Substitutions in a minibinder directed at a bacterial acetyltransferase

The target was a bacterial acetyltransferase with the sequence: MQLKNPVMKKTEKQKMLAGELYLADDPELVEDSKRASRLLGTYNSTTIEQQEQRQEILRELFGKIGKKATIVPPFHCDYGDNIYAGNKLYINYGCVILDCNIVHIGDNVLCGPCVQIYTAYHPTEPEIRLTGQELASPIKIGDNVWIGGNVVICPGVTIGNNTTIGAGSVVTKDIPENAIAAGNPCRIIRHLS

The starting design was a 63-residue minibinder with the sequence: MRKFDAYFLENNKGNYVIELFVTDEDEGLGFFYFEEFPKEELKEALEEFREVYLEFLEEEEER

Folding the sequences together gives this model.
């Protein structure tokens, strides 16, 4: 017996993760955002003595997070489920991850304070933006990356392994592995030998 | 020069996840694939991972 599939229409969450125009006020996405907001509210109210509770919340919040993670509150993200991080992640005060698409973070990544990782953006065409639709492109951060404080990582960027991004940079394009880059827009200053 | 990273992962819910990131040094643009499979569907997830990877290899043969 063959199952009949109805004409399959993508959900707004499927559109979001596919990098297609989507509506964030969709009930599924709103509920996902509320889940993250509740977890973050509890997380950001913890003190340094509550390390076991912090680890438990991070494991529930993140799609994946490896061992020995340290995230210094306050921390904010849209969903949490779309963040896939490896081992020994260190995130300092005031970081924000807009995970409307996948944010992949490798092992041994260090983020300074107030680092901002944006997968989400609005259409630049005003007529499309007035519809309320948004877009999101994935971000990949490799292993052993150091991201300085107040760095902004724009949608769709990949940062290669072992790379350093100088504080205050705005990363609008991919940065290869084994590089030191800085500036707005961020540019390669030199390559590690 | 093109670089790709392929991941087959288990997330915190015990579900299987496929990620494929393809970057082109000259273009600066990437290709991205993501799919999550229920924890009961390991065989299906592995088969899909193989198929996605083979499709990438076929595309890589273009010049």
């Amino acid at each position: 017996m063959q199952l009949k599939n109805p004409v399959m229409k993508k959900t707004e969450k499927q559109k979001m993760l596919a990098g297609e125009l989507y509506l964030a006020d969709d009930p599924e996405l709103v509920e996902d955002s509320k889940r993250a907001s509740r977890l973050l509210g509890t997380y950001n109210s913890t003190t340094i003595e509550q390390q076991e509770q912090r680890q438990e919340i991070l494991r529930e919040l993140f799609g994946k997070i490896g061992k020995k993670a340290t995230i210094v509150p306050p921390f904010h993200c849209d969903y949490g489920d779309n963040i896939y991080a490896g081992n020994k992640l260190y995130i300092n005060y005031g970081c924000v991850i807009l995970d409307c698409n996948i944010v992949h973070i490798g092992d041994n990544v260090l983020c300074g304070p107030c680092v901002q990782i944006y997968t989400a953006y609005h259409p630049t065409e005003p007529e499309i933006r007035l519809t309320g639709q948004e877009l999101a492109s994935p971000i990949k951060i490799g292993d052993n990356v150091w991201i300085g404080g107040n760095v902004v990582i724009c949608p769709g960027v990949t940062i290669g392994n072992n790379t350093t991004i100088g504080a205050g940079s705005v990363v609008t394009k991919d940065i290869p592995e084994n590089a030191i880059a800085a500036g707005n827009p961020c540019r390669i200053i030199r390559h590690l030998s | 020069m093109r670089k790709f990273d392929a991941y087959f992962l288990e997330n915190n819910k015990g579900n299987y996840v496929i990620e494929l990131f393809v970057t082109d040094e000259d273009e600066g643009l990437g290709f991205f694939y993501f799919e999550e499979f229920p924890k009961e569907e390991l065989k299906e997830a592995l088969e899909e991972f193989r198929e996605v990877y083979l499709e990438f290899l076929e595309e890589e043969e273009e010049r």

The starting binder laid three strands against a target surface formed by Tyr84, Ile102, His104, Pro138 and Lys140. Binder Tyr7 and Phe21 rested on target His104 and Lys140, while binder Phe32 and Phe34 covered target Ile102. In a binder loop, Asn12 hydrogen-bonded to the target backbone at Arg59, Phe62 and Gly63. Salt bridges joined binder Lys3 to target Glu177 and binder Asp5 to target Lys140.

All structures and effects described here came from computation, and none was measured experimentally. Each trial was built on, and compared with, the best design up to that point, termed the baseline.

Trial 1 made the substitution F32L, which ranked lower than the starting design and was dropped. Leucine touched target Ile102 and Pro138 as phenylalanine had, but the salt bridge from binder Lys3 to target Glu177 was lost. In this arrangement, the smaller side chain may have covered the nonpolar patch less well.

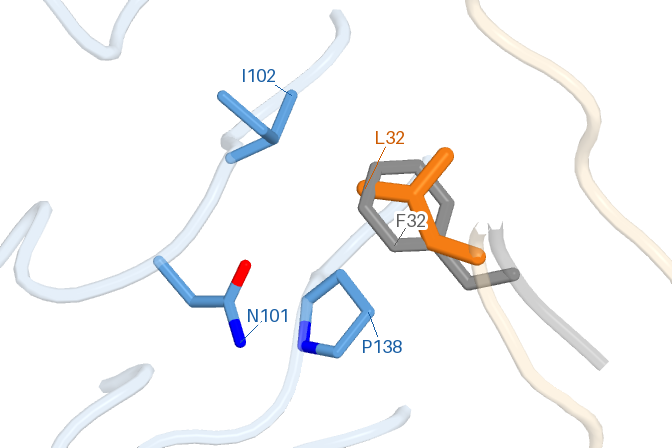
Binder substitution F32L is shown with the old side chain in gray, the new one in orange, and target Asn101, Ile102 and Pro138 in blue. Dashes in these pictures mark polar contacts in a single prediction; some don't hold up in repeat predictions, and the text doesn't count them.

Trial 2 combined D5N/N12V/F32M, and the predicted effect was strongly negative. The variant could not be placed reliably on the target, so its contacts were unknown. D5N removed the charge that paired with target Lys140, N12V removed an amide suited to bonding with the target backbone, and F32M took a ring away from target Ile102 and Pro138. Any of these could have contributed.

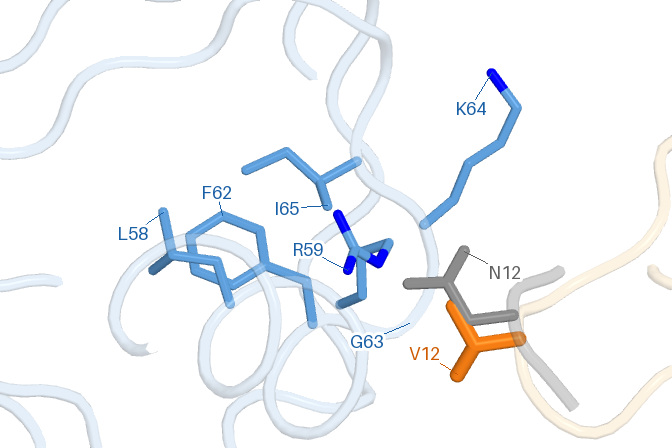
Binder substitution N12V is shown with target Arg59, Phe62, Gly63 and Lys64.

In trial 3, K3P/L9I/N11G was expected to reduce affinity. Binder Ile9 settled against target Lys64 and Tyr84, where leucine had only grazed Tyr84. However, proline at binder position 3 gave up the salt bridge to target Glu177, and glycine at position 11 lost the packing on target Tyr84. Binder Lys13 also reached target Glu60, while coming near the like charge of target Arg35. The losses apparently outweighed the gains.

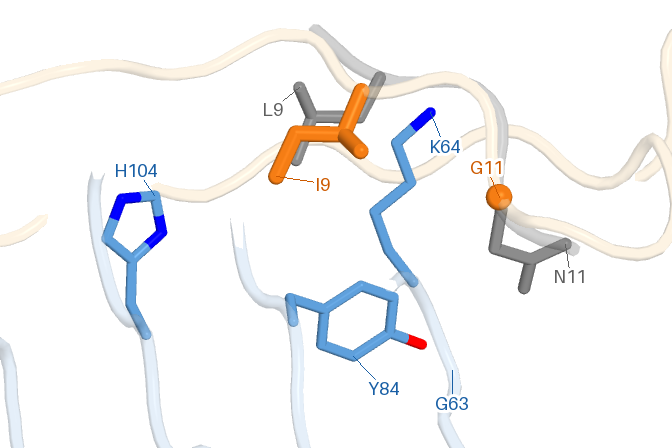
Binder substitutions L9I/N11G are shown with target Gly63, Lys64, Tyr84 and His104.

With E10I/E19R/F21Y in trial 4, the modelled interaction got much weaker, and no dependable complex emerged. In the baseline, binder Glu19 hydrogen-bonded to target His104, binder Phe21 lay on target His104 and Lys140, and binder Glu10 only brushed target Lys64. A long cationic side chain or an added hydroxyl may have fitted poorly near His104, but the effects were not separable.

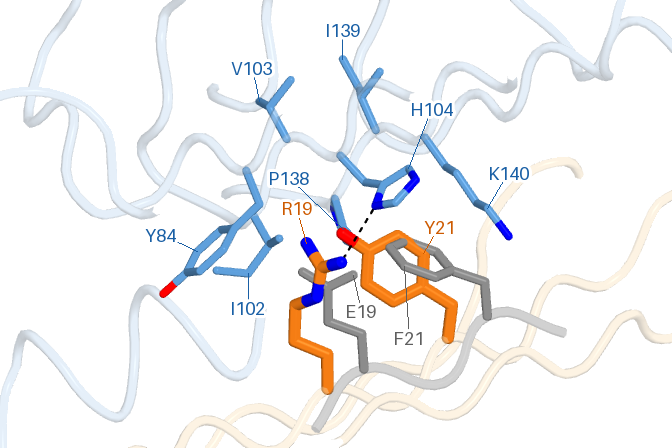
Binder substitutions E19R/F21Y are shown with target Tyr84, Ile102, His104, Pro138 and Lys140.

Trial 5 tested N11Q alone, and the variant ranked far lower. Binder Asn11 had leaned on target Tyr84, whereas the glutamine variant had no reliable placement. Because the amide was retained, the result suggested that this loop position accommodated extra length poorly.

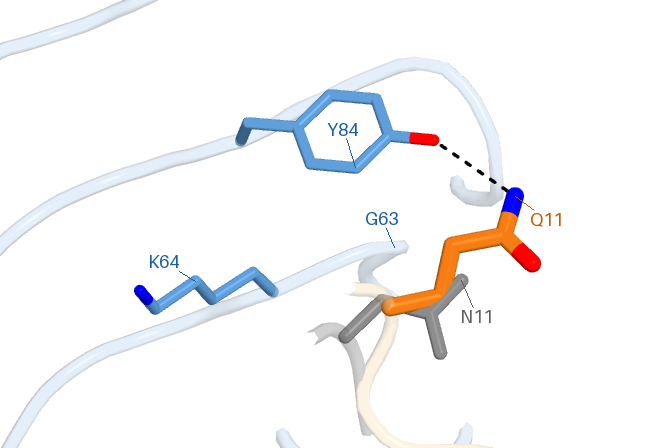
Binder substitution N11Q is shown with target Gly63, Lys64 and Tyr84.

Trial 6 introduced F31L, which was expected to give a stronger binder and became the baseline. Phenylalanine had made no consistent contact, but leucine packed against target Leu17 and Ile102. Binder Phe21 gained target Ile102 and Pro138, and binder Asn12 bonded to the backbone of target Ile65. The binder lost its Lys3 salt bridge and the packing of its Asp5 and Asn11. Leucine probably let the sheet sit more snugly on the hydrophobic patch.

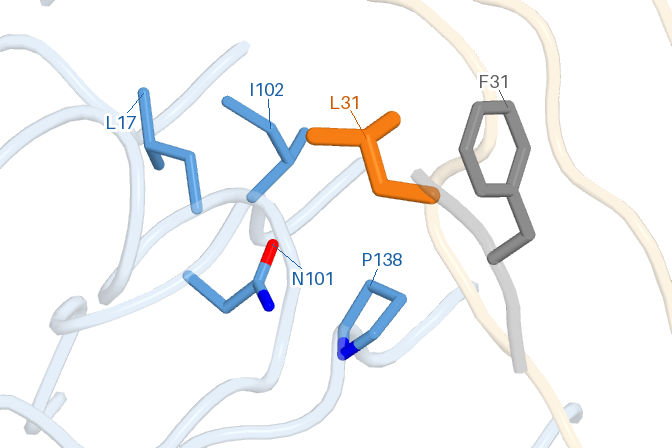
Binder substitution F31L is shown with target Leu17, Ile102 and Pro138, with the old binder superimposed on the new pose.

For E10Q/L29F/L31V in trial 7, the predicted effect was negative. In the baseline, binder Leu29 nestled among target Pro138, Ile139, Lys140 and Gly156 and shared a backbone hydrogen bond with Gly156. Neither Phe29 nor Val31 of the binder held a stable contact, and the binder shifted, while position 10 stayed marginal. The ring may have been too bulky for its niche, and valine too short to reach target Leu17 and Ile102.

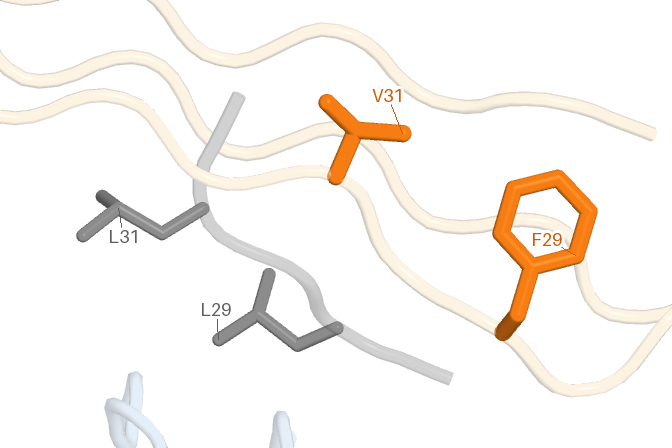
Binder substitutions L29F/L31V are shown, with no target residue near enough to be drawn.

Trial 8, Y7F/F34R, left the ranking essentially unchanged, and the baseline was kept. Binder Phe7 preserved the packing on target His104 and Lys140. Binder Arg34 still lay on target Ile102 and exchanged packing on target Tyr84 for a hydrogen bond to it. New contacts from binder Leu9 and Asn11 to that tyrosine may have offset losses at binder Asn12, Phe21 and Leu31.

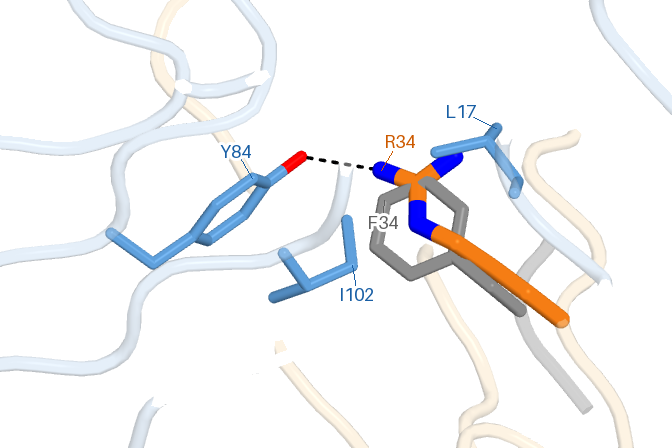
Binder substitution F34R is shown with target Leu17, Tyr84 and Ile102.

The variant in trial 9, Y7L/F21V/E48D, was expected to be a much weaker binder. Its position on the target was uncertain. Both binder rings that had covered target His104 and Lys140 were replaced by smaller aliphatic groups. That loss of surface was a likelier cause than the change at binder Glu48, a helix residue with no regular target contact.

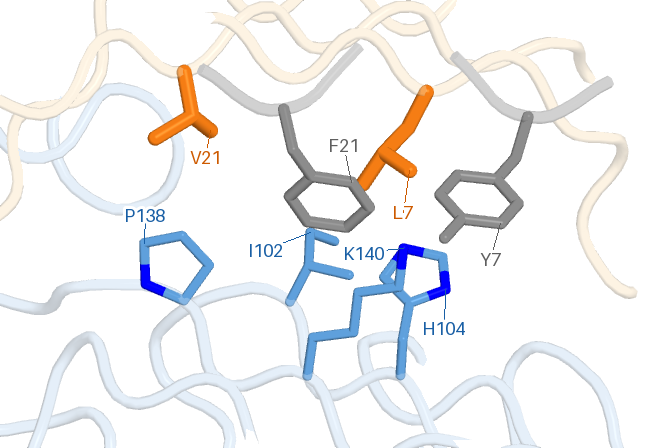
Binder substitutions Y7L/F21V are shown with target Ile102, His104, Pro138 and Lys140.

Trial 10 applied N12S/L29Y/L31N, and the modelled interaction got weaker. Binder Ser12 still hydrogen-bonded to the target backbone at Arg59, Phe62 and Gly63. Binder Tyr29, however, only skimmed target Asp174, binder Asn31 made no lasting contact, and the pose moved. As in trial 7, losing the packing of both leucines was the probable cost.

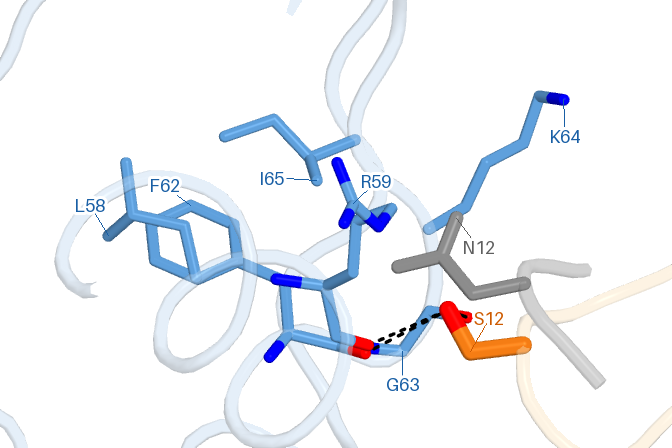
Binder substitution N12S is shown with target Arg59, Phe62, Gly63 and Ile65.

In trial 11, F34K was expected to reduce affinity sharply. Binder Phe34 had covered target Tyr84 and Ile102, and the lysine variant yielded no trustworthy pose. Charge alone seemed an insufficient explanation, since arginine had been tolerated alongside Y7F. Its flat guanidinium group may have replaced a ring better than the amine of lysine could.

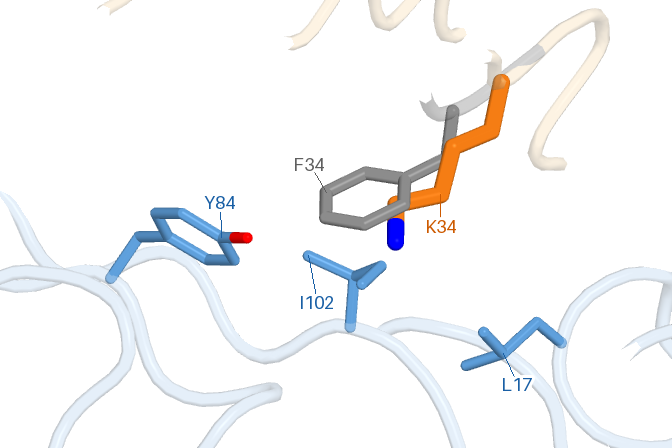
Binder substitution F34K is shown with target Leu17, Tyr84 and Ile102.

Trial 12 paired L9I/E19L; the predicted effect was positive, and both were carried forward. Binder Ile9 engaged target Lys64 and Tyr84, as in trial 3. Binder Leu19 traded the hydrogen bond to target His104 for packing on target Ile102. Elsewhere, binder Tyr33 reached target Gln2, and binder Phe34 left target Tyr84. Added nonpolar contact plausibly explained the gain, although neither substitution was tested alone.

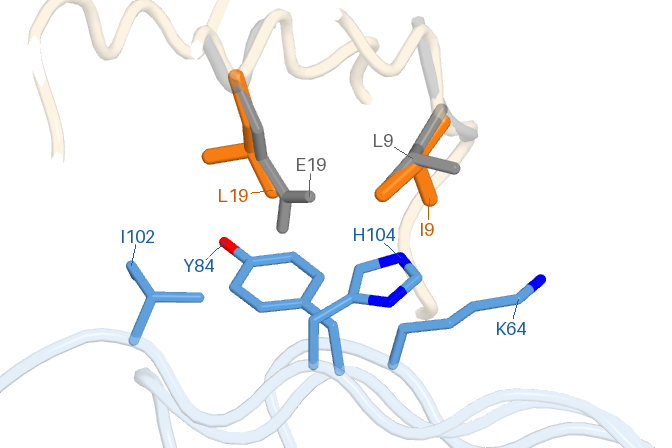
Binder substitutions L9I/E19L are shown with target Lys64, Tyr84, Ile102 and His104.

N12Y/F21T, in trial 13, ranked far below the new baseline. No convincing complex was obtained. Tyrosine may have crowded the target backbone near Gly63 and Ile65, where binder Asn12 had bonded. Threonine was also unlikely to span target Ile102, His104, Pro138 and Lys140 as binder Phe21 had.

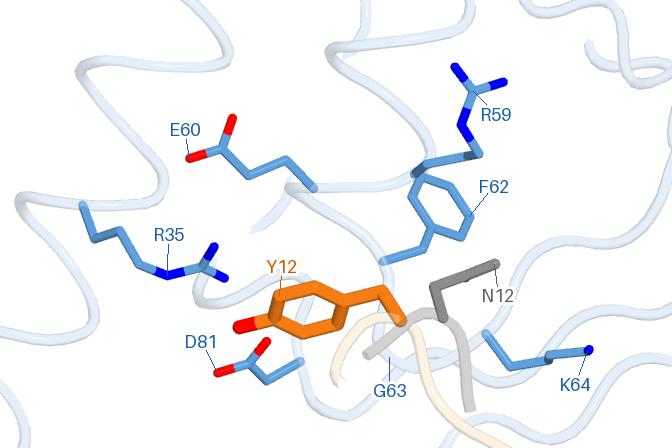
Binder substitution N12Y is shown with target Arg59, Phe62, Gly63 and Lys64, with the variant superimposed on the earlier design's pose.

Trial 14 repeated F32L, with no appreciable change in predicted affinity, and it was not retained. By this stage binder Phe32 lay on target Lys4 and formed a backbone hydrogen bond with target Leu3, whereas leucine only grazed target Met1 and Gln2. The position no longer packed on target Ile102 and Pro138, which may explain the difference from trial 1.

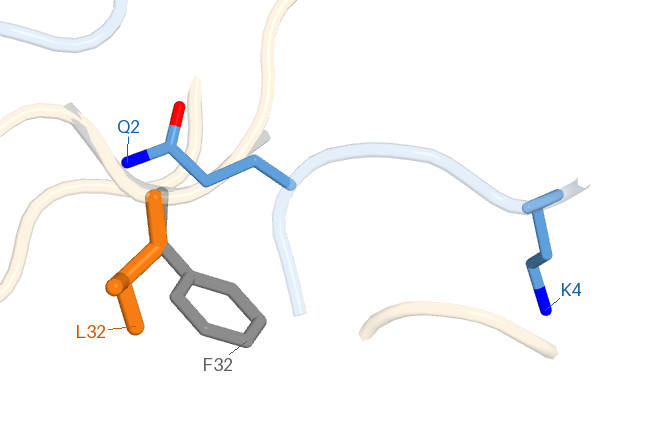
Binder substitution F32L is shown with target Gln2 and Lys4.

In trial 15, E10D/G30M/F32L was expected to enhance affinity and was adopted. Binder Asp10 kept the backbone hydrogen bond to target Lys64, binder Met30 lightly touched target Lys4 and Pro138, and binder Leu32 kept the contacts of phenylalanine with target Leu3 and Lys4. In the binder loop, Asn12 lost its packing and its bond to target Gly63, but both it and Lys13 gained hydrogen bonds to target Arg59. Binder Lys13 also approached the like charge of target Arg35. These mixed changes did not clearly explain the gain.

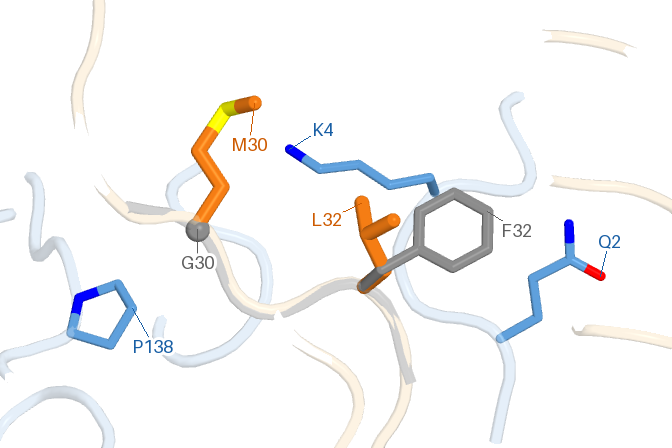
Binder substitutions G30M/F32L are shown with target Gln2, Lys4 and Pro138.

The best design was that of trial 15, which carried L9I/E10D/E19L/G30M/F31L/F32L and ranked far higher than the start. Its sequence was: MRKFDAYFIDNNKGNYVILLFVTDEDEGLMLLYFEEFPKEELKEALEEFREVYLEFLEEEEER

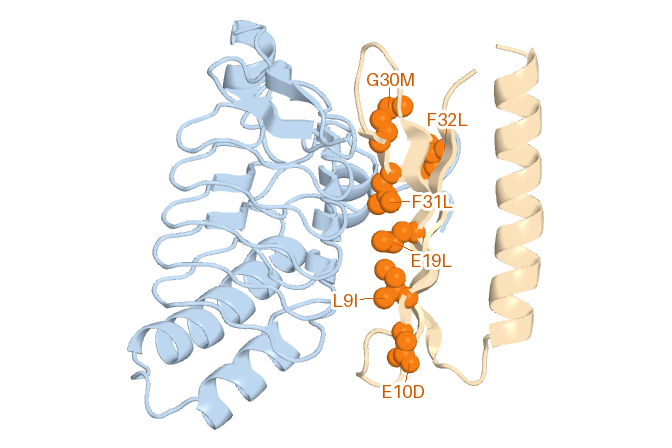
The whole final complex is shown with the target in pale blue, the binder in pale orange and the side chains that differ from the start as orange spheres.

Overall, the predictions favored a nonpolar binder sheet over target Tyr84, Ile102 and Pro138. Leucine at binder position 31, against target Leu17 and Ile102, was the only gain isolated by a single substitution. Combined substitutions supported binder Ile9 on target Lys64 and Tyr84, binder Leu19 on target Ile102, and binder Leu29 beside target Pro138 and Gly156. They also pointed to keeping an aromatic ring at binder position 7 and phenylalanine at 21, near target Lys140, and a small polar residue at 12 to meet the target backbone. Binder position 34 suited phenylalanine and possibly arginine, while position 32 accepted leucine once it lay along the target's N-terminus. The predictions disfavored glutamine at binder position 11 and lysine at 34. With less certainty, because other changes came with them, they also disfavored rings at 29, valine or asparagine at 31, valine or tyrosine at 12, arginine at 19, and small side chains at 21.